# Side-chain changes in a nanobody against ribosomal protein L11 methyltransferase

The target was the 50S ribosomal protein L11 methyltransferase of Xanthomonadaceae.

Target sequence, possibly a single domain: ERLGGGDVLDFGCGSGILALAALKLGAVYAVGVDNDPQALLASRENALRNRVAERLEVYLPAEAPVRRYPVVVANILASTLVALAERLAGYVAPGGRLALSGILRGEEEEVLRCYAVWLDVLGCEEEDGWIRIDGVRRC

Starting nanobody, numbered sequentially along the chain: DVQLVESGGGLVQPGGSLRLSCAASESSISGLNLAWYRQGPGEQRELVAVIDTKSMPLYADSVKGRFTISRDNAKNMVYLLMSNLRPEDTAVYYCNRFDYGPWGQGTQVTVSS

Co-folded model of the target and the binder:
């Protein structure tokens, strides 16, 4: 599972910071998705500056490849996490990890209820008013 | 210009724990992606952990499950809680903005029996 799964998807990647961090921390390949074309440009520029450009691809949501990843991170608003739950869960390989952030205190119950369909939740942590939910994809 | 100062290092036995602190001044860390790096004897500086602006952490495989990065924006602090320390964790540890220089003095962690 971990041996074949060095790839990461960063959904809502912005300037690509989490994708770049993942690559520098040992991920083999990273895909960033963002609905803002300027975020995609910034991600490519940052990847070139950090000499990891050949290991990062970025896409608009409509153009993102249909595939599964052993690790998916999404740092976007809770309302968007809920709206896209089936799609985001669909990117996660069975047994893969999904980390959700961008959730304010008080928003976590709806997100948890929504994702429980697909995930075994490993944790729900708060730091500085932000909630992080970590889970493992069931089949 | 944010200024970052590391502290909390020391001598510890294998299996032990330490909490490193990174105190920020001159400006807030709330909009910054922060990281801990380390440099072992005779080695290049390596990235250990990153925490983004909304507290999403990522870790090097060598420390995953043993180290925890965290931030407290109200106190302008970043932390690295290190558990189950091993001799190979011996290094000078640095706190910085992710992928940004210059570097501070760091704080020495020595894991030895």
């Amino acid at each position: 599972e971990r041996l074949g799964g060095g790839d990461v998807l960063d959904f809502g990647c912005g300037s690509g910071i989490l994708a770049l961090a993942a690559l520098k921390l040992g991920a083999v390949y990273a895909v960033g998705v963002d609905n803002d074309p300027q975020a995609l440009l910034a991600s490519r520029e940052n990847a070139l500056r950090n000499r990891v450009a050949e290991r990062l691809e970025v896409y608009l949501p409509a153009e993102a490849p249909v595939r599964r990843y052993p690790v998916v991170v999404a740092n976007i608003l809770a309302s968007t996490l809920v709206a896209l739950a089936e799609r985001l869960a669909g990117y996660v390989a069975p047994g893969g990890r999904l980390a959700l952030s961008g959730i304010l205190r008080g928003e976590e119950e709806e997100v948890l209820r929504c994702y429980a369909v697909w995930l075994d939740v490993l944790g729900c942590e708060e730091e500085d008013g932000w909630i992080r939910i970590d889970g493992v994809r069931r089949c | 210009d944010v200024q970052l100062v590391e502290s909390g290092g020391g001598l510890v036995q294998p299996g032990g724990s330490l909490r490193l602190s990174c105190a920020a001044s001159e400006s807030s860390i709330s909009g910054l992606n922060l990281a801990w790096y380390r440099q072992g004897p005779g080695e290049q500086r390596e990235l250990v952990a990153v925490i983004d602006t909304k507290s999403m952490p990522l870790y090097a495989d060598s420390v995953k499950g043993r180290f925890t990065i965290s931030r407290d924006n109200a106190k302008n602090m970043v932390y690295l809680l290190m558990s189950n320390l091993r001799p190979e964790d011996t290094a000078v540890y640095y706190c910085n903005r992710f992928d940004y220089g210059p570097w501070g003095q760091g704080t020495q962690v020595t894991v030895s029996s």

All structures and effects described here were predicted by computation, and none was tested by experiment.

1. The binder mutations Phe98Gln and Asp99Tyr, both in CDR3, were computed to be strongly unfavorable relative to the starting design, which served as the reference. Phe98 had lain against target Ile17, Leu20, Ala21 and Lys24, while Asp99 had hydrogen-bonded to target Asn50. The variant could not be placed reliably on the target. Glutamine probably suited the largely nonpolar helix less well than phenylalanine, but the effects of the two mutations could not be separated.

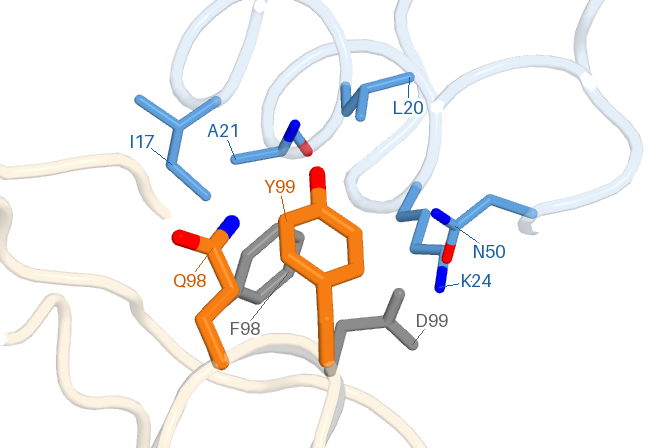
Phe98Gln and Asp99Tyr, laid onto the reference pose near target Ile17, Leu20, Ala21, Lys24 and Asn50, with old side chains gray, new ones orange and target residues blue. Throughout, dashed lines are the polar contacts of just the one model drawn; the text counts only contacts that most of the models share.

2. Ile51Glu with Tyr59Leu, in CDR2, came out behind in the prediction. Binder Ile51 had only grazed target Glu127, as binder Tyr59 had target Leu25, yet the variant had no dependable binding orientation. Repulsion between the new glutamate and target Glu127 was one possibility, although such marginal contacts explained little.

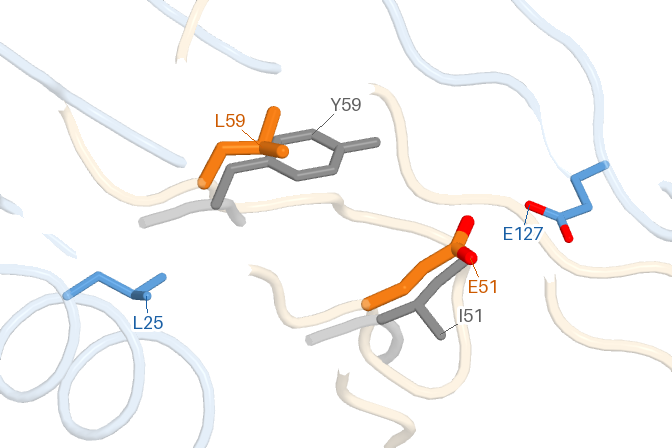
Ile51Glu and Tyr59Leu, with target Leu25 and Glu127.

3. Asp52Phe, in CDR2, was predicted to be tolerated, with no clear gain, and was not kept. The aspartate had contacted target Leu18 and hydrogen-bonded to target Asn75. The phenyl ring instead met target Ile17, Leu18 and Ala21, and binder Leu58 reached target Leu25. Meanwhile, binder Asn33, Val50 and Lys54 lost their contacts with target Ile17, Ala21 and Asn75, respectively. The new nonpolar packing apparently just offset what it displaced.

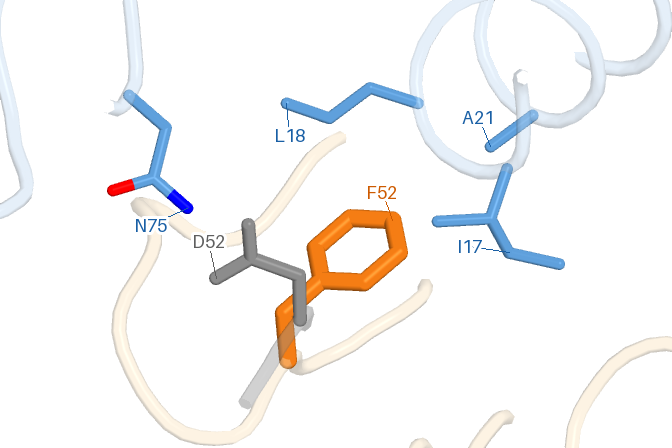
Asp52Phe, with target Ile17, Leu18, Ala21 and Asn75.

4. Ile51Ser alone gave a large predicted loss. The isoleucine had made only glancing contact with target Glu127, which did not explain why the variant lacked a well-defined complex. In this sequence background, the larger side chain may have helped to hold CDR2 in shape.

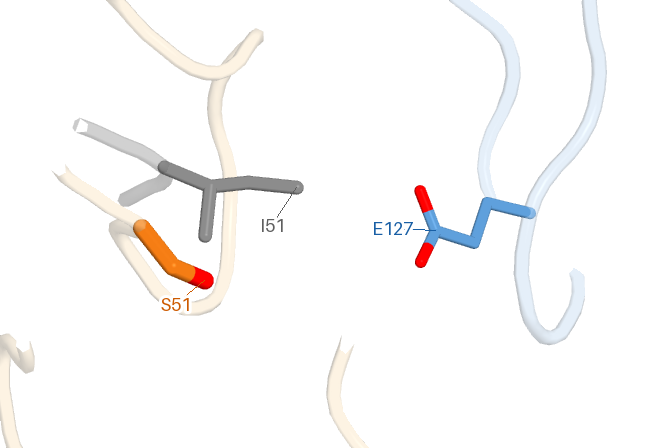
Ile51Ser, with target Glu127.

5. The CDR2 pair Asp52Tyr and Lys54Arg was predicted to be severely damaging. In the reference, Asp52 engaged target Leu18 and Asn75, while Lys54 rested against target Asn75 and Trp130 and hydrogen-bonded through its backbone to target Ser101. No trustworthy arrangement emerged for the variant. Because phenylalanine had been tolerated at position 52, an aromatic ring alone was an unlikely cause. The tyrosine hydroxyl, the bulkier arginine or their combination could have been responsible.

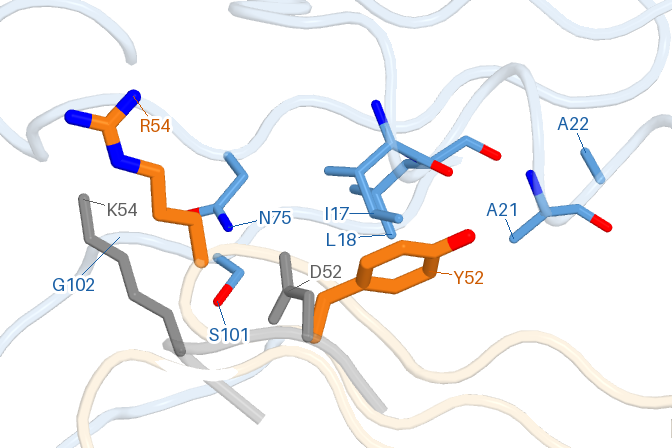
Asp52Tyr and Lys54Arg, laid onto the reference pose near target Ile17, Leu18, Ala21, Asn75 and Ser101.

6. Thr53Ile, in CDR2, came out about level in the prediction, and the reference stood. Threonine had brushed target Trp130, whereas isoleucine found no consistent partner. The backbone hydrogen bond from binder Ser55 to target Arg132 also disappeared, at no evident cost. The side chain at position 53 seemed to contribute little.

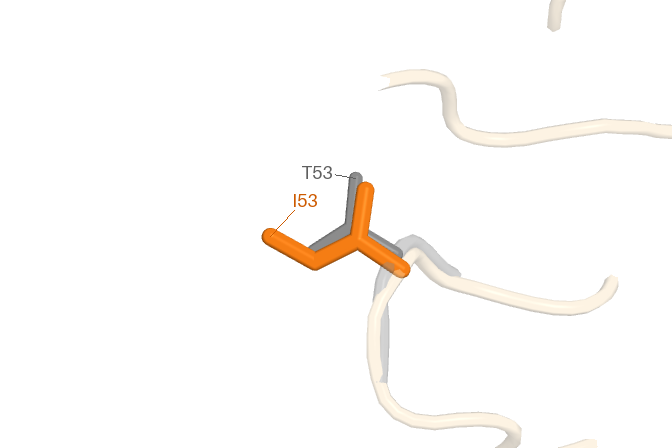
Thr53Ile, with no target residue near enough to be drawn.

7. Lys54Glu was computed to be unfavorable. Lysine had lain alongside target Asn75 and Trp130, with its backbone bonded to target Ser101, but with glutamate the binder's placement became uncertain. Glutamate offers less hydrocarbon to lay against a tryptophan, and its negative charge may have been unwelcome near the target's acidic stretch from Glu125 to Asp128.

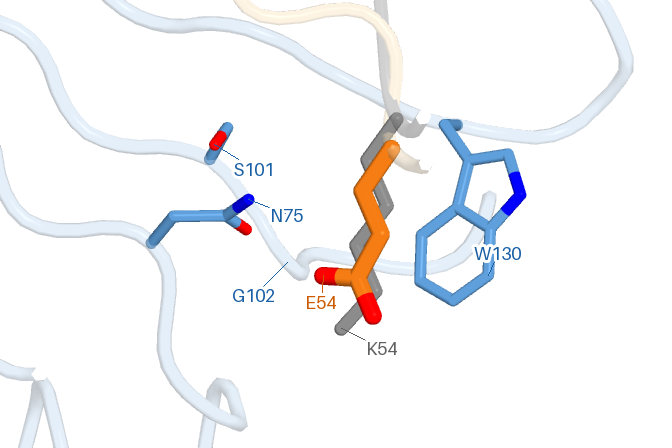
Lys54Glu, with target Asn75, Ser101, Gly102 and Trp130.

8. With Met56Ile, in CDR2, the variant fell far behind in the prediction. Methionine had reached both Leu18 on a target helix and Ala99 and Ser101 on a target strand. No reliable complex was obtained with isoleucine. Both side chains are hydrophobic, so shape was the likelier explanation: isoleucine is shorter and branches next to the backbone.

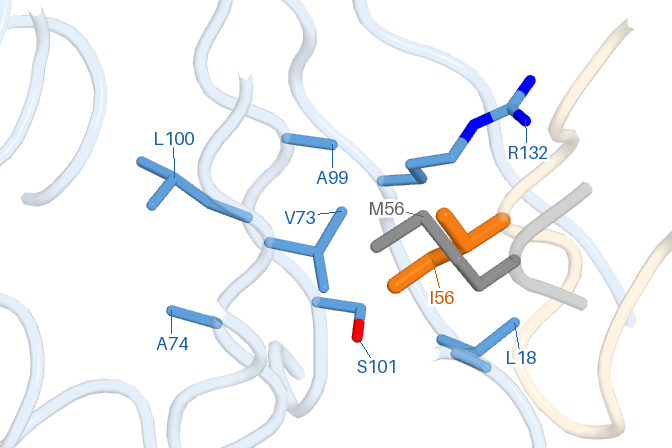
Met56Ile, with target residues including Leu18, Val73, Ala99, Leu100 and Ser101.

9. Pro57Leu, in CDR2, was predicted to be advantageous, and this variant became the reference. Leucine lay against target Arg132, as proline had, and the new contacts appeared elsewhere. Binder Met56 now also reached target Leu100, and binder Asp61 hydrogen-bonded to the backbone of target Leu3. Releasing the constraint of the proline ring may have let the neighboring residues settle more closely onto the target.

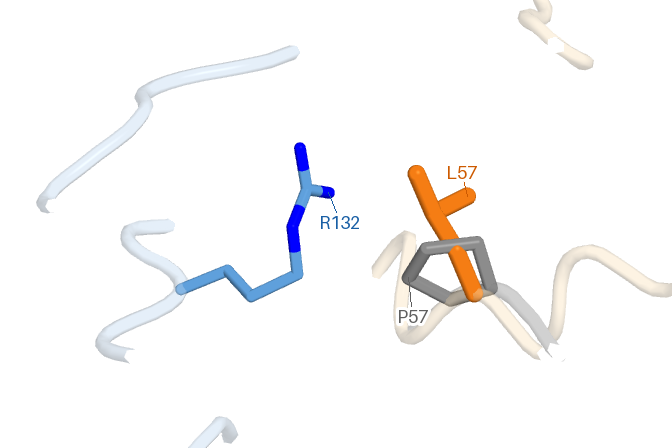
Pro57Leu, with target Arg132.

10. Asn33Asp, in CDR1, brought a predicted loss against the new reference. Either side chain contacted target Ile17. Elsewhere, binder Asp99 exchanged a salt bridge with target Lys24 for one with target Arg49, and binder Lys64 no longer sat near the like-charged target Arg97. These mixed changes gave no clear explanation, although placing a carboxylate against a nonpolar side chain may have carried a desolvation cost.

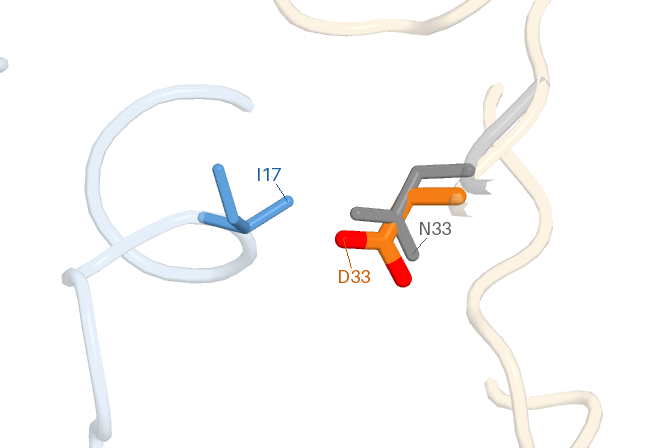
Asn33Asp, with target Ile17.

11. Met56Tyr was computed to be highly unfavorable. Methionine had fitted among target Leu18, Ala99, Leu100 and Ser101, and the tyrosine variant could not be positioned with any certainty. Together with the isoleucine result, this suggested a site that accepted a slender, flexible chain more readily than a branched one or a broad ring.

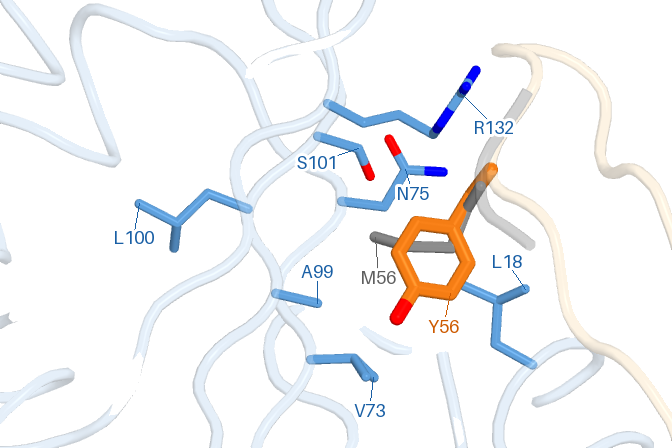
Met56Tyr, with target residues including Leu18, Asn75, Ala99, Leu100 and Ser101.

12. Ser55Asp, in CDR2, came out far behind in the prediction. Serine had made a backbone hydrogen bond to target Arg132, and the variant yielded no convincing binding geometry. Although aspartate can pair with arginine, target Glu127 also lay nearby, and repulsion from that acidic region may have dominated.

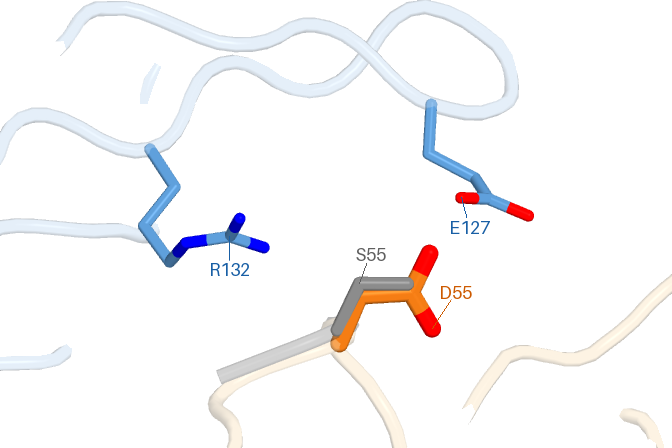
Ser55Asp, with target Glu127 and Arg132.

13. Ser55Pro produced a large predicted loss. The binder's position became uncertain, leaving no evidence that the backbone hydrogen bond to target Arg132 survived. Proline lacks an amide hydrogen and restricts the main chain, and either property could have disturbed this part of the loop.

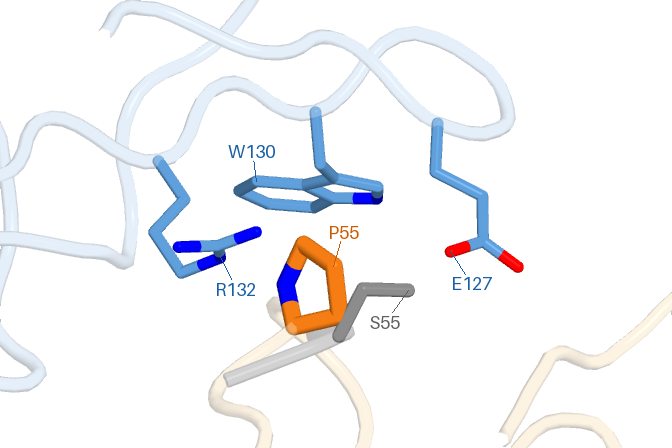
Ser55Pro, with target Glu127, Trp130 and Arg132.

14. Asp52Asn with Ser55Tyr was computed to be favorable, and both mutations joined Pro57Leu in the reference. Binder Asn52 stayed against target Leu18 but lacked the aspartate's hydrogen bond to target Asn75. Binder Tyr55 retained the backbone bond to target Arg132, spread across target Glu127, Asp128 and Trp130, and hydrogen-bonded to that Asp128. The broad, uncharged ring plausibly suited this surface, but removing a negative charge at position 52 could also have helped, and neither mutation was tried alone.

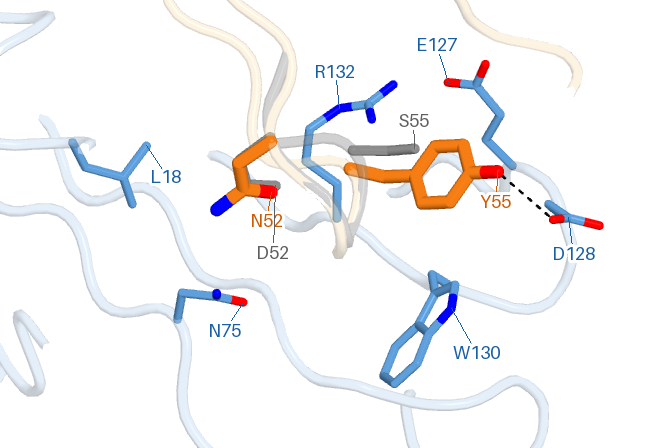
Asp52Asn and Ser55Tyr, with target Leu18, Asn75, Glu127, Asp128, Trp130 and Arg132.

15. Ile51Ser, now made in the reference carrying Asn52, Tyr55 and Leu57, gave a large predicted gain and was kept. Serine, like isoleucine, only skimmed target Glu127, but nearby residues changed partners. Binder Lys54 left target Asn75 and met target Gly102. Binder Tyr55 gave up its packing and hydrogen bond with target Asp128 and reached target Glu125 and Glu126. The same mutation had been predicted to be severely damaging in variant 4, so its effect depended on the surrounding sequence. A smaller residue perhaps allowed CDR2 to shift, which became useful only once the remodeled loop could lie along the target strand.

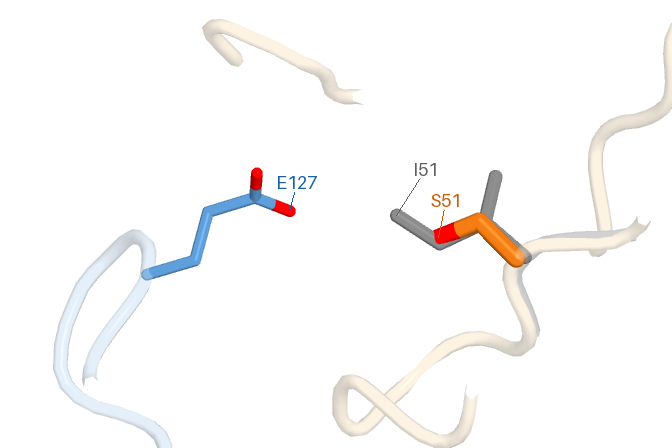
Ile51Ser, with target Glu127.

The best design combined Ile51Ser, Asp52Asn, Ser55Tyr and Pro57Leu. It came out far ahead of the starting nanobody in the prediction, and its interface was modeled with confidence.

Final sequence: DVQLVESGGGLVQPGGSLRLSCAASESSISGLNLAWYRQGPGEQRELVAVSNTKYMLLYADSVKGRFTISRDNAKNMVYLLMSNLRPEDTAVYYCNRFDYGPWGQGTQVTVSS

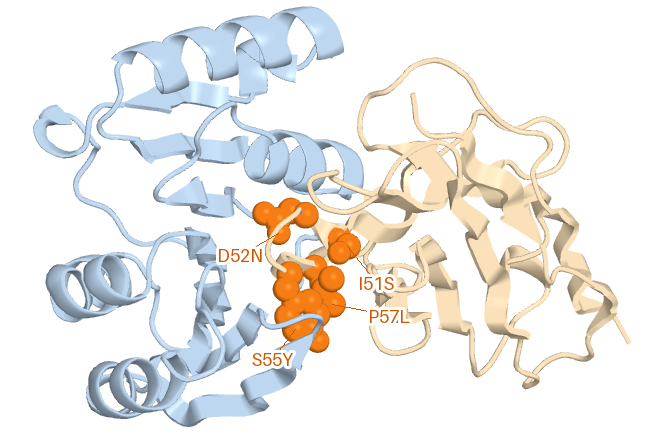
The final complex, with the target pale blue, the binder pale orange and the side chains that differ from the start as orange spheres.

The predictions favored a binder that covered the target's helical face, from Ile17 to Leu25, mainly with nonpolar side chains. Binder Leu47, Val50, Leu58 and Phe98 supplied these, accompanied by uncharged Asn33 and Asn52. Around this patch, binder Asp61 hydrogen-bonded to the backbone of target Leu3 and Gly4, binder Asp99 to target Asn50, and the backbones of binder Arg71 and Asn73 to target Glu127 and Asp128.

Against the target's strands, the preferred CDR2 placed Lys54 beside target Trp130, aromatic Tyr55 across target Glu125 to Glu127 and Trp130 to Arg132, flexible Met56 between helix and sheet, and Leu57 on target Arg132. Small, polar Ser51 was favored only in the remodeled loop. The predictions argued against acidic residues at binder positions 33, 54 and 55, proline at 55 or 57, isoleucine or tyrosine at 56, and the joint replacement of binder Phe98 and Asp99 by glutamine and tyrosine.